The target is a DUF4262 domain-containing protein from Alphaproteobacteria.

Target sequence: MPTSRDPMSIVQDNIDRTGQHLFAIFGSDDEPAFVYTVGNAVRGLPELLLIGNFRATVAGGILNDLGTIMRKQERALSGDIGLGGRYPVRIRRASEGAKFKWTIQAGQYLGHDHYDVLQVLLCDYDGHYPGERGCNPDFGVPLA

Starting minibinder: MKKKKLITVKLDDKQSLDYYTGAEDLPIYAVTEKHLNILKENGVNLEVLGTFIDRRDGKKKYEPIITFKN

Predicted complex (target, then binder):
């Protein structure tokens, strides 16, 4: 019977084909779900992290769109970025700790921790981002 | 490629898994054993890649990692 593939071979194949690979981590009762990229750091670009119990296809699509923009412009994303929806996504620099709490497999793929992490924030239906007054708790995700 | 369709599987009151059929660059997912069994019961075409991934806070968690087959 065929055995499972080495996960890092899948990671490498996706990076080779598209420029990045996605890990999607399901939430638990105690911690939110999150999605992040691996591969952008090969080009000296940051990895992207999106935390929250959003649909995986939505979160993954956002990170793929942003990754494509970032790799085409060849510089880190910053600020508010419109992706065609009602509100932009917002980019913030994550703390150094994010590499050891969230984007763990990026360090394992690279073999080092010399890369930056950008957190992608979504706002609620009224345009409030995490940390802003009045932000719907469902969008009030941890700031990495 | 084949026409893409969104497949959604309800896993519990709080979580659903969705993916597009025919997608070439699907994520690697870390799921629970309970959710893996639900996916299998729903006939989802998936590949189990292992049972371990480091997740958060330096704590190791033993969870199935999977990807979907087209």
């Amino acid at each position: 019977m065929p055995t499972s593939r080495d996960p890092m071979s899948i990671v490498q194949d996706n990076i080779d084909r598209t420029g990045q690979h996605l890990f999607a981590i399901f939430g638990s009762d105690d911690e939110p779900a999150f999605v992040y990229t691996v591969g952008n750091a090969v080009r000296g670009l940051p990895e992207l992290l999106l935390i929250g119990n959003f649909r995986a296809t939505v979160a993954g699509g956002i990170l793929n769109d942003l990754g494509t923009i970032m790799r085409k412009q060849e510089r880190a994303l910053s600020g508010d970025i419109g992706l065609g929806g009602r509100y932009p996504v917002r980019i913030r620099r994550a703390s150094e700790g994010a590499k050891f709490k969230w984007t763990i497999q990026a360090g394992q793929y690279l073999g080092h921790d010399h890369y930056d992490v950008l957190q992608v924030l979504l706002c609620d239906y009224d345009g409030h981002y995490p940390g802003e007054r009045g932000c719907n708790p469902d969008f009030g995700v941890p700031l990495a | 490629m084949k026409k893409k369709k969104l497949i959604t599987v309800k896993l519990d009151d709080k979580q659903s898994l969705d993916y597009y059929t025919g997608a070439e660059d699907l994520p690697i997912y870390a799921v629970t054993e309970k959710h893996l069994n639900i996916l299998k019961e729903n006939g989802v075409n998936l590949e189990v890649l292992g049972t371990f991934i480091d997740r958060r806070d330096g704590k190791k968690k033993y969870e199935p990692i999977i990807t979907f087959k087209n």

Every structure and effect described here comes from a computer prediction of how the two proteins meet, not from measurement.

## Step 1

Binder S16 has no lasting contact, while D54 lies against target I104. What do the strand mutations S16→T and D54→F bring?

The modelled interface improves, and this becomes the running best. T16 meets target R55, and F54 meets target I25 and Q105. Added packing may help, but neither mutation can be credited alone.

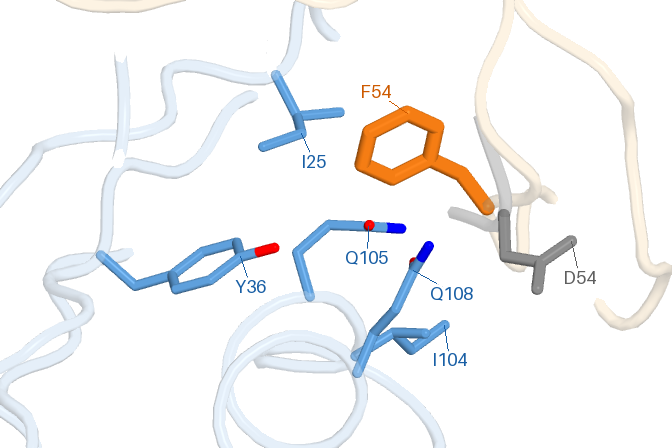
D54→F near target I25, I104 and Q105, with the old side chain gray, the new one orange and target residues blue. Each close-up shows one of several predicted models, with close polar atoms joined by dashes; the description keeps to bonds found in a majority of the models.

## Step 2

In the binder's loops, E24's backbone bonds to target R17, and D57 bonds to target S28 beside the acidic D30 and E31. How do E24→R and D57→I fare?

The modelled interface deteriorates sharply, leaving no reliable placement for the binder. Repulsion between the new arginine and target R17 is one possible cause.

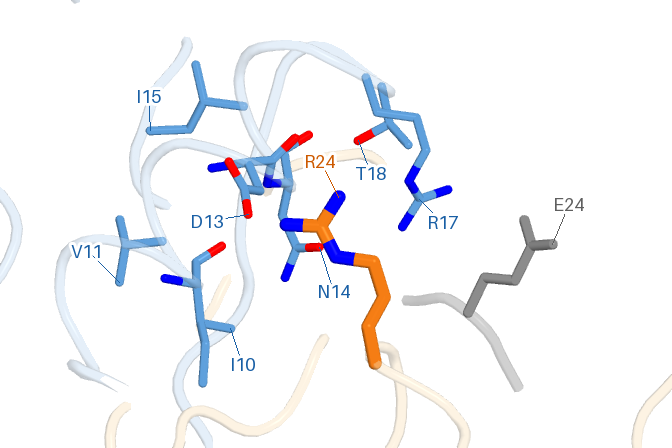
E24→R, laid onto the earlier pose, near target N14 and R17.

## Step 3

Binder E24 holds target R17 only through its backbone, and strand residue E63 has no regular partner. What follows from E24→D and E63→M?

The pair improves the modelled interface and is kept. D24 adds a salt bridge to target R17, and M63 rests on target I25. Both charge pairing and hydrophobic contact plausibly contribute.

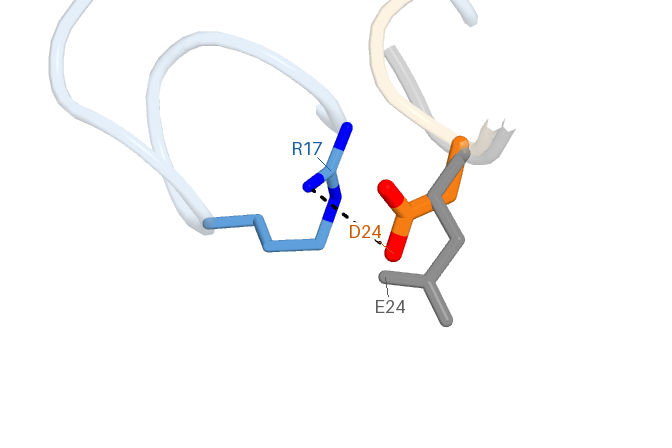
E24→D beside target R17.

## Step 4

Binder K14 grazes target N53. Loop residue R56 salt-bridges target E31, touches I25 and F34, and bonds to the target backbone at F26 and P32. Do K14→R and R56→K matter?

They do: the modelled interface deteriorates. R14 finds no partner, and K56 merely touches target E31. Lysine probably cannot reproduce arginine's spread of hydrogen bonds.

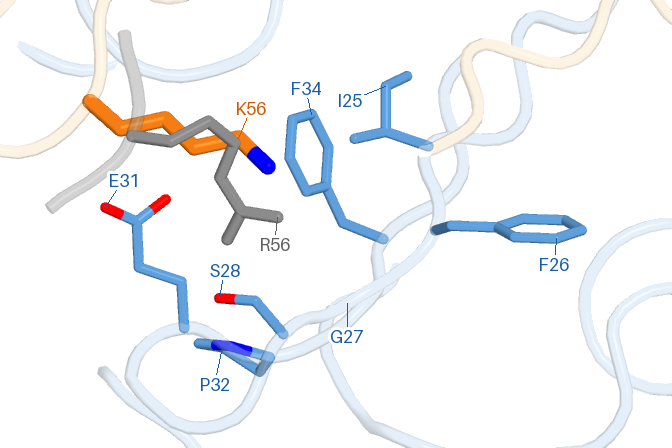
R56→K among target F26, E31, P32 and F34.

## Step 5

Y29, on the binder's third strand, covers target A24 and F26, while K61 makes no stable contact. What about Y29→F with K61→R?

The modelled interface is essentially unchanged, so neither is kept. F29 retains both contacts and adds target A56, suggesting that the hydroxyl is dispensable. R61 stays unengaged.

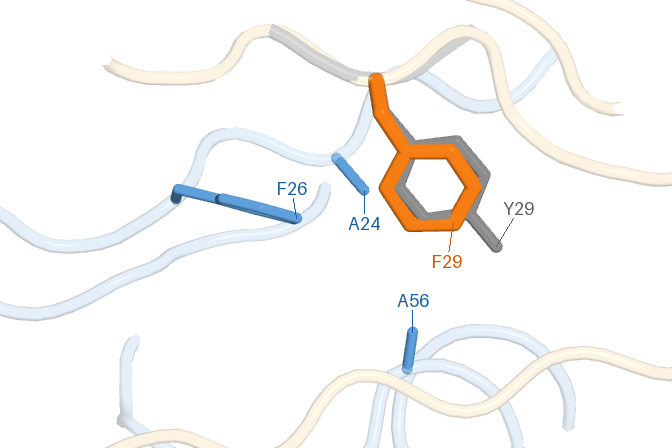
Y29→F beside target A24, F26 and A56.

## Step 6

Binder I28 nestles among target P7, I10, H21 and F23, and binder E47 salt-bridges target R5. What happens when I28→V and E47→D shorten both?

A large deterioration of the modelled interface follows. V28 keeps its backbone bonds but loses target P7 and I10, and D47 loses the bridge. Reach seems important at one or both sites.

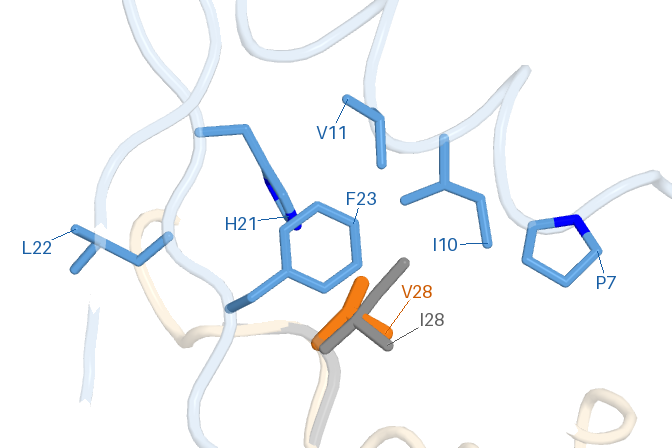
I28→V among target P7, I10, H21 and F23.

## Step 7

Binder R55 leans on target K101 and I104, next to R56 and its network around target E31. What do R55→K and R56→K do to this loop?

The modelled interface deteriorates. K55 has no persistent contact and K56 only skims target E31, so positive charge alone appears insufficient.

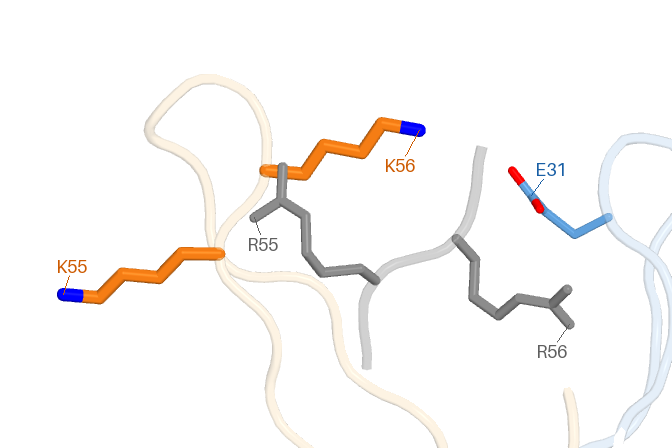
R55→K and R56→K near target E31, with the old binder laid onto the new pose.

## Step 8

Binder Y19 brushes target T57, and loop residue P27 sits on target L22 and A24. Where do Y19→H and P27→R lead?

The modelled interface holds level, and the running best stands. H19 is unengaged, while R27 touches target L22 and G60 and bonds to the A56 backbone. Binder D18 loses its bonds to the target backbone, perhaps cancelling that gain.

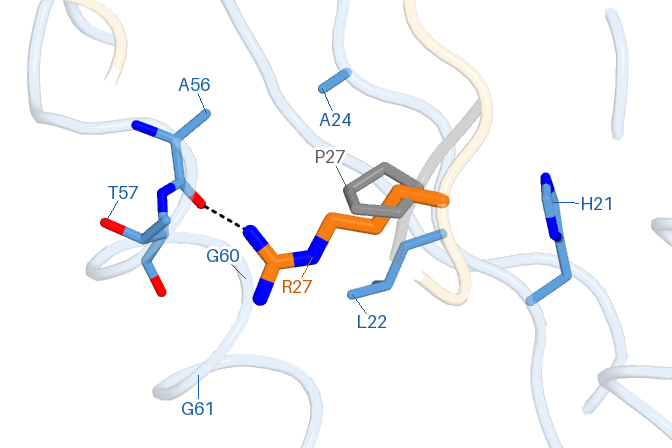
P27→R near target L22, A24, A56 and G60.

## Step 9

Binder D25 lightly touches target R17, L22 and N64, while F54 contacts target I25 and Q105. How does the design respond to D25→E and F54→P?

Its modelled interface deteriorates. E25 bonds to target N64, but P54 keeps only target I25, and binder D18 loses its bonds to the target backbone. Proline, lacking a backbone NH, may disturb its strand.

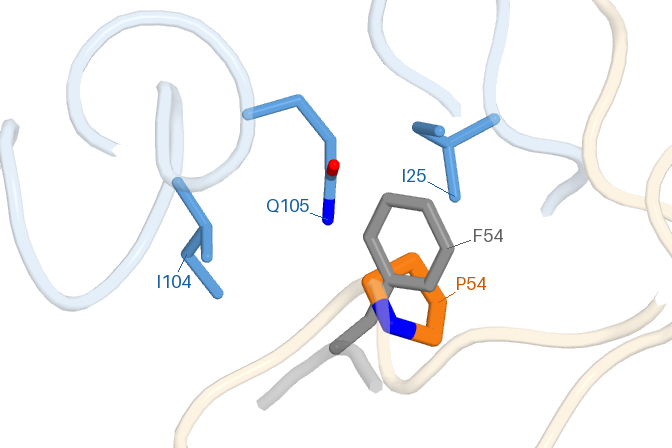
F54→P near target I25, I104 and Q105.

## Step 10

Binder K5 and K61 lack steady partners, and Y29 lies over target A24 and F26. What if K5→E joins Y29→F and K61→R?

The modelled interface stays about the same, and none is retained. F29 again adds target A56. E5 and R61 remain unengaged, which may explain their lack of influence.

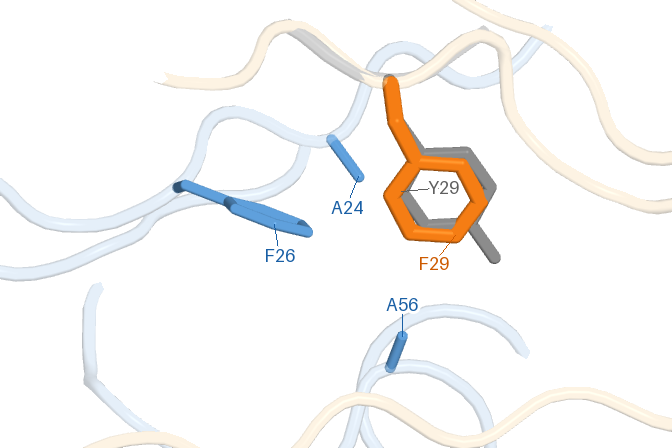
Y29→F with target A24, F26 and A56.

## Step 11

Binder strand residue L11 presses on target F26, and binder R55 on target K101 and I104. What comes of L11→N and R55→F?

Here the modelled interface deteriorates greatly. N11 trades that packing for a bond to the backbone of target G27, and F55 keeps only target K101. Uncovering the aromatic ring may be costly, though the mutations are not separated.

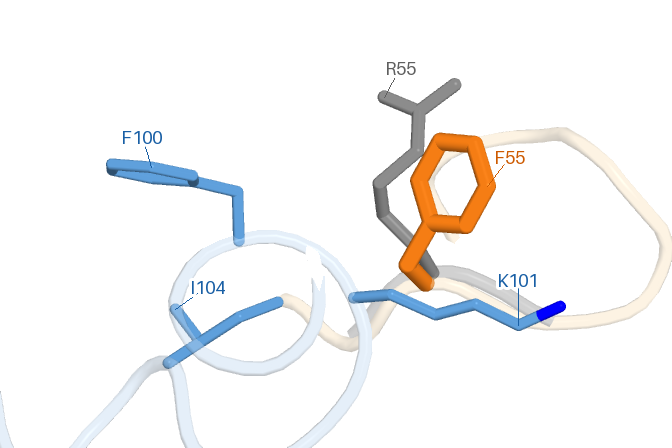
R55→F near target F100, K101 and I104.

## Step 12

Binder I28 and A30 pair backbone to backbone with target L22, A24 and F26, and A30 also touches target I25. What is the effect of I28→Y and A30→W?

The modelled interface deteriorates severely, and no dependable bound arrangement emerges. The large rings probably crowd the paired strands.

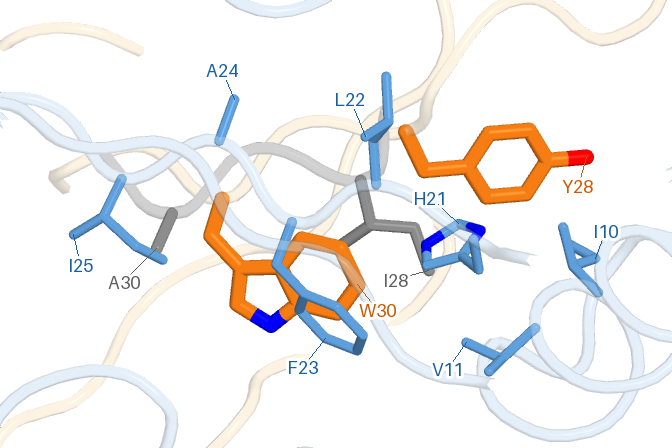
I28→Y and A30→W near target I10, H21, F23 and I25.

## Step 13

Binder A30 and F54 share target I25, while binder R55 meets target K101 and I104. How do A30→S, F54→Y and R55→M work out?

They leave the modelled interface much as it was and are dropped. S30 preserves the strand pairing, Y54 bonds to target Q105, and M55 makes only glancing contacts. Gains and losses may balance.

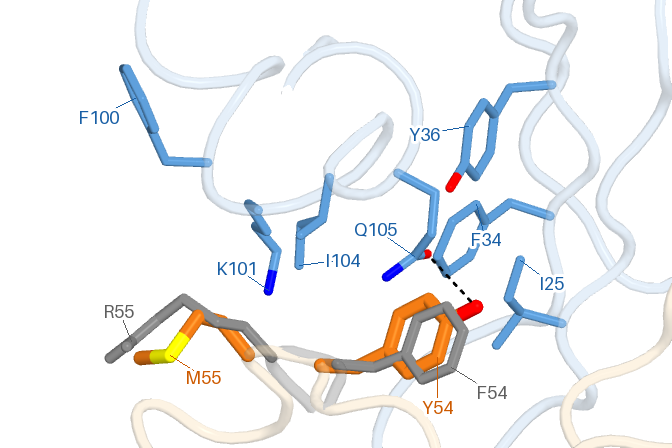
F54→Y and R55→M near target I25, F34, I104 and Q105.

## Step 14

Binder T16 touches target R55, Y29 covers target A24 and F26, and F54 meets target I25 and Q105. What results from T16→E, Y29→F and F54→D?

The modelled interface improves, and all three enter the running best. F29 keeps its contacts, while E16 and the restored D54 hardly reach the target. Binder F52 gains target I25, and binder R55 bonds to the backbone of target F100. These shifts may help, but other packing is lost, so the cause is unclear.

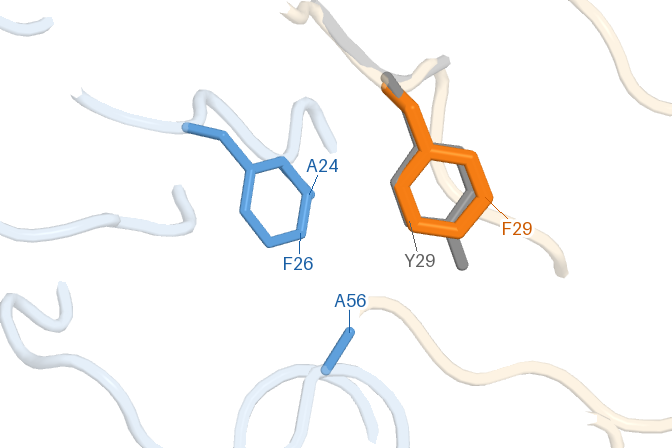
Y29→F near target A24, F26 and A56.

## Step 15

Binder Y19 still grazes target T57, and K61 now bonds to the backbone of target F26. How do Y19→L and K61→L compare?

With these leucines the modelled interface deteriorates. L19 has no stable partner, and L61 just brushes target I25. Leucine's side chain cannot donate the lost hydrogen bond, a plausible cost, and binder D18 also loses its bonds to the target backbone.

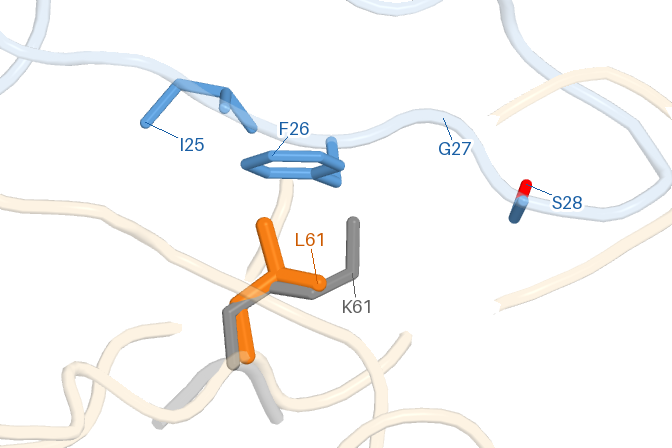
K61→L near target I25, F26 and G27.

## Step 16

On the binder's fifth strand, K61 holds the backbone of target F26, while P64 has no consistent contact. What do K61→R and P64→F change?

The modelled interface improves, and both carry forward. R61 keeps the bond, and F64 stays unengaged. Binder I28 gains a bond to target H21 and L49 regains target I10, so replacing proline may act indirectly, though it is never tested alone.

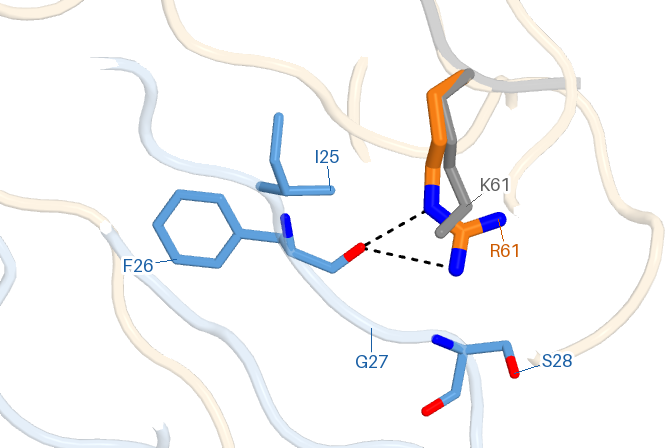
K61→R near target I25, F26 and G27.

## Step 17

Binder D25 skims target R17 and N64, D57 bonds to target S28, and R61 to the backbone of target F26. What happens with D25→E, D57→S and R61→E?

No clear change appears in the modelled interface, and the running best remains. E25 salt-bridges target R17 and S57 keeps its bond, but E61 loses the backbone bond, possibly offsetting the gain.

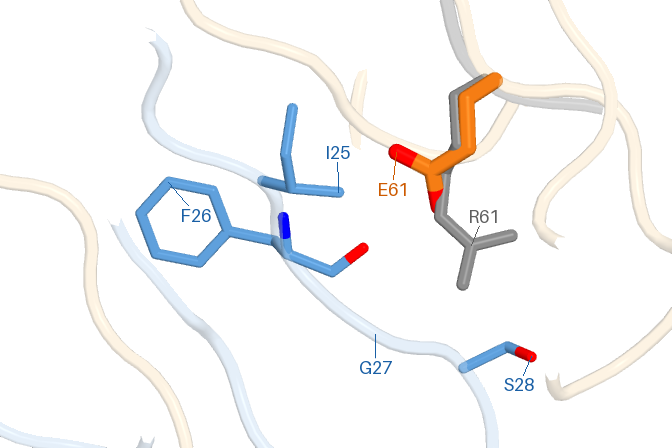
R61→E near target I25, F26, G27 and S28.

## What the target wants

The best design overall comes from step 16, with a confidently predicted interface far better than the starting one. It carries S16→E, E24→D, Y29→F, K61→R, E63→M and P64→F.

Final sequence: MKKKKLITVKLDDKQELDYYTGADDLPIFAVTEKHLNILKENGVNLEVLGTFIDRRDGKKRYMFIITFKN

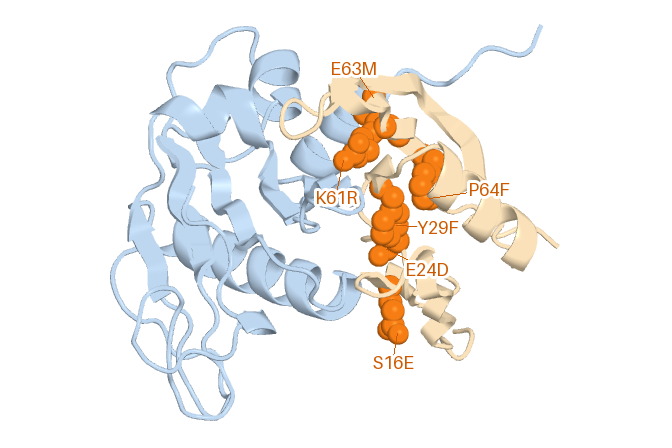
The final complex, with the target pale blue, the binder pale orange and side chains that differ from the start as orange spheres.

The predictions favor a binder strand that pairs with target L22, A24 and F26. It should carry isoleucine at 28, long enough to reach target P7 and I10, and a small residue at 30. Hydrophobic binder residues L11, L17, F29 and V31 surround target F26.

Around this core, they favor polar groups with the right reach: binder D18 bonding to target A56 and T57, E47 pairing with target R5, arginine at 56 engaging target E31, and a hydrogen-bond donor at 61 facing the backbone of target F26.

Although mutations always come in groups here, the predictions argue against bulky rings at binder 28 and 30, shorter side chains at 28 and 47, asparagine at 11, proline at 54, lysine at 56, and possibly positive charge at 24.